# Design review of a minibinder against a pyrophosphokinase

The target was 2-amino-4-hydroxy-6-hydroxymethyldihydropteridine pyrophosphokinase from Candidatus Marinimicrobia.

Target sequence: MTLVALSLGSNLDQPETQVRQALTRIEQVFTNFRASSLYLTQPVGGPDQPDFVNAGAVIETSLEPAALMTYFHKLEVEFGREPSPERNLPRTLDIDLIFYGNTIHDAPELTIPHPRFHERRFVLEPLAEIAPQLIDPLSGKTIRQLLIDCPDQHRVFRTSH

Starting binder sequence: QPPREYSKEEKAELMSDFKEEFDKVLENPNPETIKAFVEEMAKHLGGSPEEFKSLLKQAVKSDDPKVAAAGELFLGLYFIFIDQ

A model of the two together, with the target as the first chain:
């Protein structure tokens, strides 16, 4: 079993419901599941997008990284589908693989740890809630240390219960 | 009726019976191959969604990493294609 850190986000079609349902699906499949609170976050790169809902999760898995990513891509597609004959609304449930144990992998189709997570407060805040002592194998820093050093100044707000 | 509990021996026998297809899915995971295998396994177990889901939930807790990986993959696909 390998410990895996994930980041989830949505800003369309009831994003709190989308993220909560995605977390439930992940919990039903994987062992040692832990999830953060939901966070309301301001989009990076412009004022004209809806706010995101973000969460972090930790699981244990025996799946290799490629198979795990295939599953998460299928789950994203499920959440993007409408039961309507018109597929008018894009879906933006995103599930990012942040850590896969202590693996360092750098390939065009899959980079582990995620290449930009350390610059993203909306990734680090939720993960720091549930796993502040997880160590980034690239820097040797804990998630808590990465959050302290994070250059991203955008506020993230833990939603009410 | 509660789903049947499968022994380590029964889980291993099932994997042996589907070994070639199992190895294809684990070696090169593909949505069509995964879907076909999930459908074939459900059919082999008598077509009961509950029995198939129970086998997969037991498999994810296996001490054998290959069985656990297969269980995780197919349980995830079960919720996508069979049980919503």
């Amino acid at each position: 079993m390998t410990l895996v850190a994930l980041s989830l986000g949505s800003n369309l079609d009831q994003p709190e419901t989308q993220v909560r349902q995605a977390l439930t699906r992940i919990e039903q499949v994987f062992t040692n599941f832990r999830a953060s609170s939901l966070y309301l976050t301001q989009p990076v790169g412009g004022p004209d997008q809806p706010d995101f809902v973000n969460a972090g999760a930790v699981i244990e898995t025996s799946l290799e990284p490629a198979a795990l990513m295939t599953y998460f891509h299928k789950l994203e597609v499920e959440f993007g589908r409408e039961p309507s004959p018109e597929r008018n609304l894009p879906r933006t449930l995103d599930i990012d693989l942040i850590f896969y144990g202590n693996t360092i992998h750098d390939a065009p189709e899959l980079t582990i740890p995620h290449p930009r997570f350390h610059e993203r407060r909306f990734v680090l805040e939720p993960l720091a809630e549930i796993a502040p002592q997880l160590i980034d194998p690239l820097s040797g820093k804990t998630i808590r240390q990465l959050l302290i050093d994070c250059p991203d100044q955008h506020r993230v707000f833990r939603t009410s219960h | 009726q509660p789903p049947r509990e499968y022994s380590k021996e029964e889980k291993a026998e099932l994997m042996s019976d589907f070994k070639e297809e199992f190895d294809k899915v684990l070696e090169n995971p593909n949505p069509e191959t995964i879907k076909a295998f999930v459908e074939e396994m459900a059919k082999h177990l008598g077509g009961s969604p509950e029995e198939f889901k129970s086998l997969l939930k037991q498999a994810v807790k296996s001490d054998d990493p290959k069985v656990a990986a297969a269980g995780e993959l197919f349980l995830g696909l079960y919720f996508i294609f069979i049980d919503q």

All structures and binding outcomes described here were computed, and none was measured.

## E72I

Upon the change E72I, the complex with the target was predicted to form less readily. In the starting design, Glu72 on the binder's fourth helix lay against target Phe30, Thr61 and Leu63, hydrogen-bonding to Thr61 and to the backbone of Ser62. Isoleucine cannot make those bonds, which may explain why the variant had no reliable placement on the target. The starting design was kept.

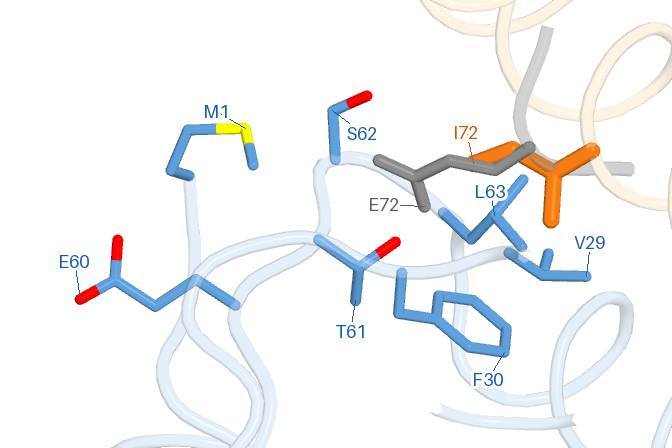
E72I near target Phe30, Thr61, Ser62 and Leu63, with the old side chain in gray, the new one in orange and target residues in blue. The close-ups each come from a single predicted structure, whose polar contacts are dashed; the text follows the consensus of the predictions, so the two can differ.

## L73F and G76A

Together, L73F and G76A were unfavorable for predicted binding. Binder Leu73 had only grazed target Leu63, while binder Gly76 had brushed target Val29 and Tyr71. Enlarging both may have crowded this face of the helix, but the variant's position was too uncertain to show it. Neither change was kept.

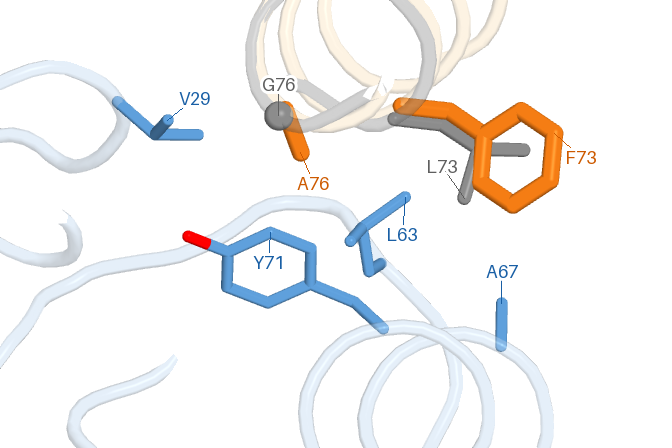
L73F and G76A with target Val29, Leu63, Ala67 and Tyr71.

## P65K

The predicted consequence of P65K was roughly preserved binding. Binder Pro65, early in the fourth helix, had made glancing contact with target Ser62, and lysine reached target Met1 and Ser62 just as lightly. This edge position apparently had room for a long, charged side chain but offered it little. The starting design remained the best design so far.

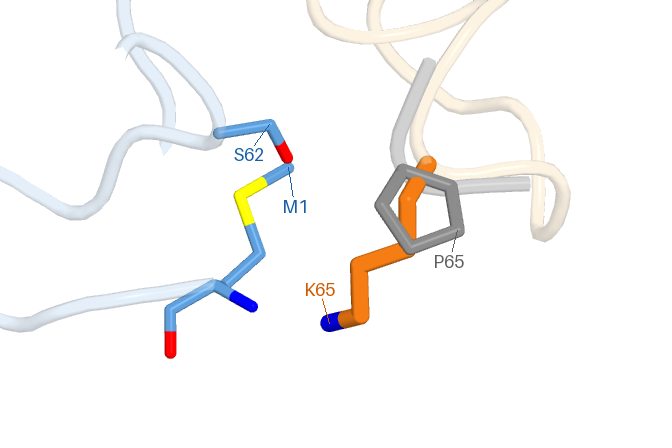
P65K beside target Met1 and Ser62.

## L77F

As I read the prediction, L77F was a large gain for binding. Binder Leu77 had scarcely reached target Tyr71, whereas phenylalanine settled against Thr70, Tyr71 and Lys74 on a target helix. The larger, flat ring probably filled space that leucine left open, meeting an aromatic neighbor and the hydrocarbon stretch of a lysine. This variant became the best design so far.

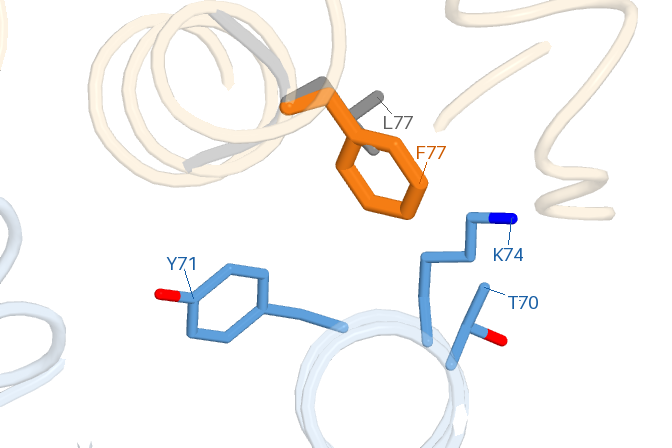
L77F with target Thr70, Tyr71 and Lys74.

## A68S, F77Y and F79E

With A68S, F77Y and F79E, the modelled complex formed far less readily. Binder Ala68 had skimmed target Met1 and Ser62, binder Phe77 had rested on target Thr70, Tyr71 and Lys74, and binder Phe79 had covered target Gln28 and Val29. Every change added polarity, which is costly to bury without a partner. No dependable arrangement emerged, and the loss could not be assigned to one change. All were dropped.

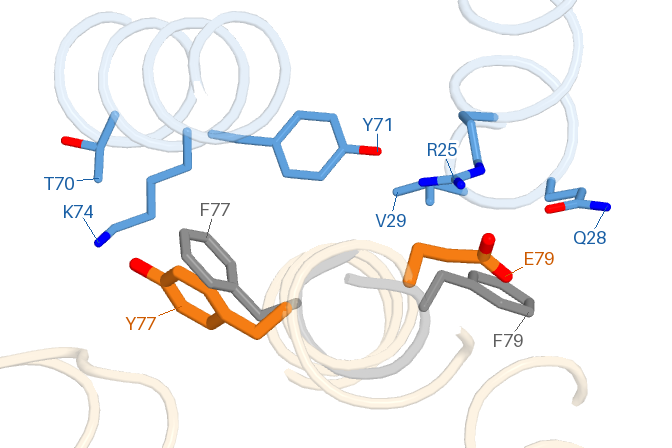
F77Y and F79E with target Gln28, Val29, Thr70, Tyr71 and Lys74.

## E72K and F77W

The pairing of E72K and F77W was strongly unfavorable for computed binding. Lysine reversed the charge at binder position 72 and could not accept hydrogen bonds from target Thr61 and Ser62. Tryptophan may also have been too bulky for the site that binder Phe77 occupied by target Tyr71. Either could explain the lack of a well-defined complex, and the L77F design stayed in place.

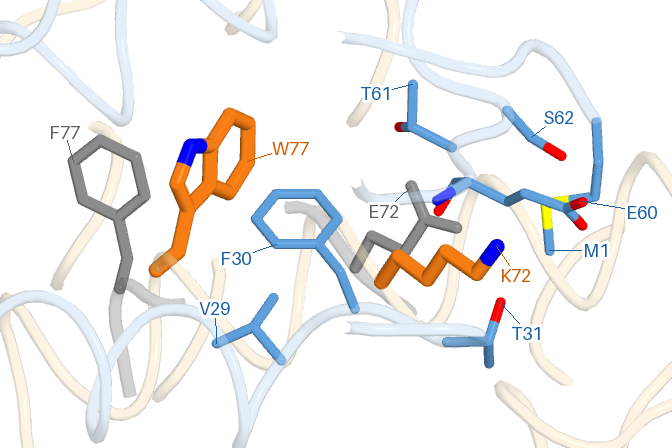
E72K and F77W laid onto the earlier design's pose, with target Phe30, Glu60, Thr61 and Ser62.

## E72D and F81Y

The expected consequence of E72D and F81Y was greatly weakened binding. Aspartate kept the charge of binder Glu72 but, being shorter, may have failed to reach target Thr61 and the Ser62 backbone. Binder Phe81, which had leaned on target Lys74, gained a hydroxyl. The variant could not be placed with confidence, so the argument from reach remained an inference, and the pair was set aside.

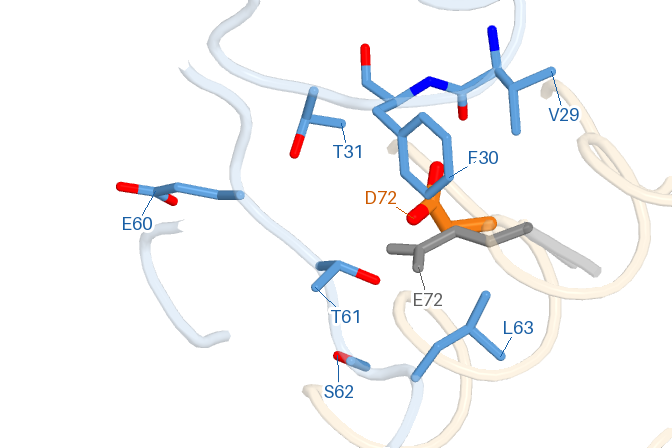
E72D laid onto the earlier design's pose, near target Phe30, Thr61, Ser62 and Leu63.

## L75E

The way I saw it, L75E was a large loss for predicted binding. The binder's Leu75 had made a nonpolar contact with target Val29, and with glutamate there the variant found no convincing position. Pressing a carboxylate against valine would strip away its water without supplying a polar partner, a likely reason for the result. Leucine was retained.

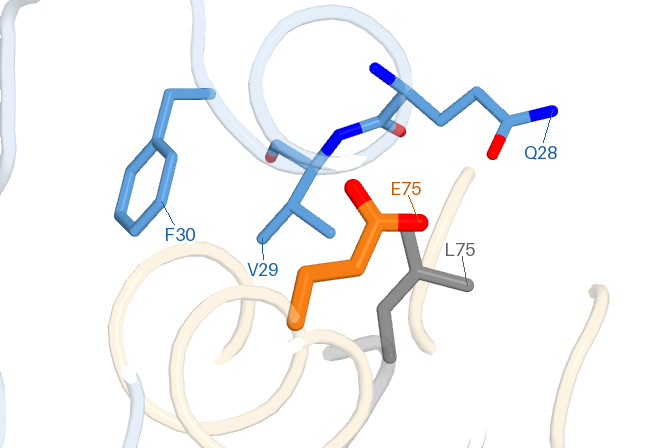
L75E laid onto the earlier design's pose, beside target Gln28, Val29 and Phe30.

## I80T

After I80T, the complex was predicted to form far less readily. Binder Ile80 had nestled among target Tyr71, Lys74, Leu75 and Glu78. Threonine has similar branching but is smaller and polar, so it probably filled this site poorly despite the charged residues around it. The variant's binding geometry was unresolved, and isoleucine stayed.

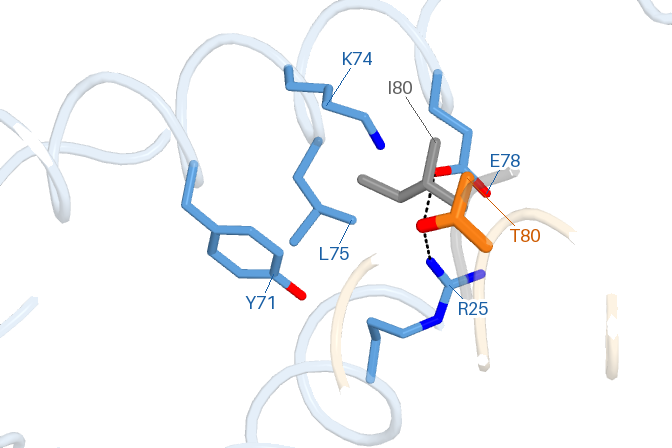
I80T among target Tyr71, Lys74, Leu75 and Glu78.

## P65E and F77L

Combining P65E and F77L was highly unfavorable for modelled binding. Binder Pro65 had only brushed target Ser62, whereas the return to leucine removed the ring that met target Thr70, Tyr71 and Lys74. No trustworthy complex resulted. Given the effect of L77F alone, the reversal was the likelier cause, though glutamate may have contributed. The L77F design was still the best design so far.

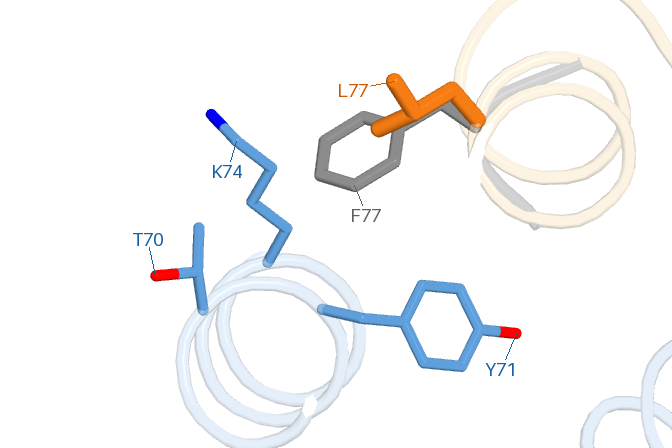
F77L with target Thr70, Tyr71 and Lys74.

## F37L, P65S and A68Q

The computed consequence of F37L, P65S and A68Q was strengthened binding. Where alanine had hardly reached, binder Gln68 lay against target Met1 and Ser62 and hydrogen-bonded to Ser62. Binder Ser65 touched that serine as lightly as proline had, and position 37, in the binder's second helix, had no lasting target contact before or after. Meanwhile, binder Phe77 lost its close contact with target Tyr71 and Lys74.

A longer polar side chain reaching the target's loop was a plausible source of the gain, but A68Q was not tested alone. All three changes were carried forward.

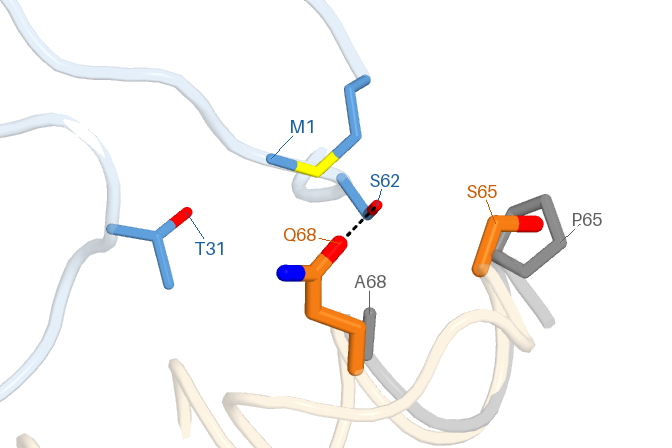
A68Q and P65S with target Met1, Thr31 and Ser62.

## T33D and F81Y

To my eye, T33D with F81Y was a loss for predicted binding. Binder Phe81 had rested on target Lys74, but tyrosine only grazed it, while binder Phe77 regained contact with that lysine. Position 33, in the binder's second helix, made no consistent target contact as either residue. The contacts did not clearly explain the result, and the variant was discarded.

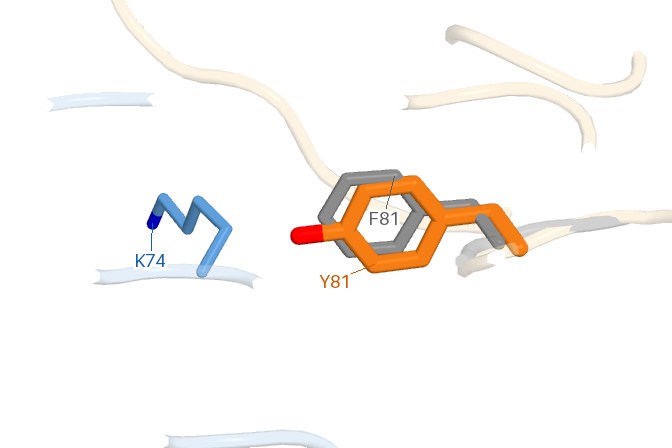
F81Y beside target Lys74.

## F18Y and F81Y

Upon the changes F18Y and F81Y, the modelled complex formed more readily. Binder Tyr81 again made only light contact with target Lys74, and position 18, in the binder's first helix, had no steady partner on the target either way. Binder Phe77 recovered its packing against target Tyr71 and Lys74. Binder Pro29 gave up its contact and backbone hydrogen bond with target Lys74 and met target Thr70 instead.

Because F81Y had fared worse alongside T33D, the accompanying change evidently mattered, perhaps by altering how the binder's helices sat together. Both F18Y and F81Y were kept.

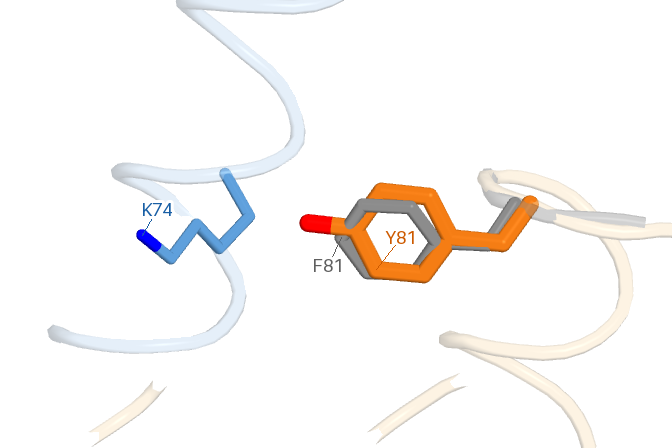
F81Y shown with target Lys74.

## L26F, S65H and E72R

Taken together, L26F, S65H and E72R were very unfavorable for predicted binding. Binder Leu26 had sat against target Ala67, and binder Ser65 had skimmed target Ser62. Arginine could not stand in for binder Glu72 as an acceptor for target Thr61 and Ser62, which fitted the earlier results there, although the added bulk elsewhere may also have hurt. The variant had no secure placement and was dropped.

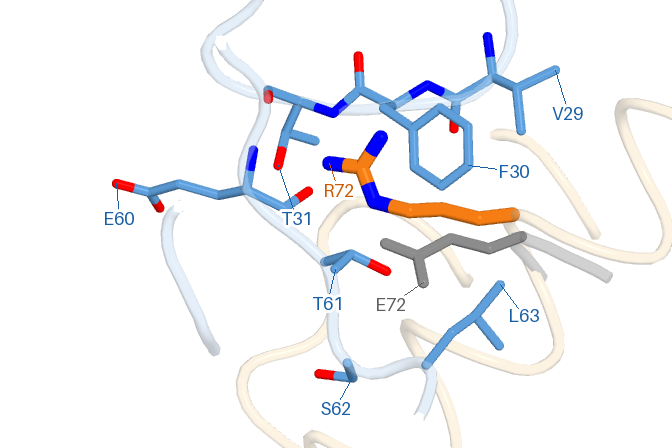
E72R laid onto the earlier design's pose, near target Phe30, Thr61, Ser62 and Leu63.

## F79Y and I80K

In my reading, F79Y with I80K was a large loss for computed binding. Binder Phe79 had spanned target Arg25, Gln28 and Val29, and binder Ile80 had fitted among target Tyr71, Lys74, Leu75 and Glu78. The variant's position was uncertain. As with I80T, losing nonpolar packing was a likely cause, perhaps worsened by a positive charge near target Lys74, though F79Y could have shared the blame. Neither change was kept.

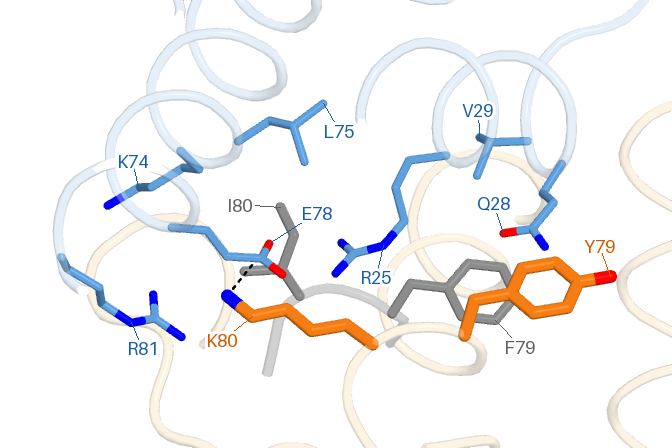
F79Y and I80K with target Arg25, Gln28, Val29, Lys74, Leu75 and Glu78.

## The resulting design and the target's preferences

The best design overall carried F18Y, F37L, P65S, A68Q, L77F and F81Y, and was predicted to bind far better than the start, with a confidently modelled interface.

Final binder sequence: QPPREYSKEEKAELMSDYKEEFDKVLENPNPETIKALVEEMAKHLGGSPEEFKSLLKQAVKSDDSKVQAAGELFLGFYFIYIDQ

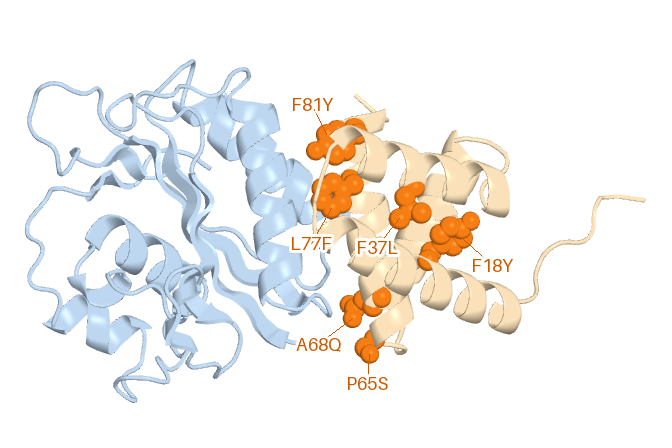
The whole final complex, with the target in pale blue, the binder in pale orange and side chains that differ from the start as orange spheres.

The predictions favored an interface carried by the binder's fourth helix, with polar side chains facing target Thr61 and Ser62. Glu72 appeared to need both its carboxylate and its length, since every variant replacing it fared worse, though only E72I was tested alone. Gln68 added a hydrogen bond nearby as part of a successful combination.

Elsewhere, the predictions favored substantial nonpolar side chains: binder Leu75 against target Val29, binder Phe79 across target Arg25, Gln28 and Val29, and binder Phe77 and Ile80 against the target helix bearing Tyr71 and Lys74. Phenylalanine at 77 was the only gain traced to a single change. Binder Leu26, Pro29, Ala69 and Leu73 supplied supporting contacts, while position 65 tolerated lysine or serine.

The predictions argued against charged or polar replacements at binder positions 75 and 80. Less certainly, because the changes came in groups, they also disfavored tyrosine or tryptophan at 77, added polarity at 79, and enlarging 73 and 76 together.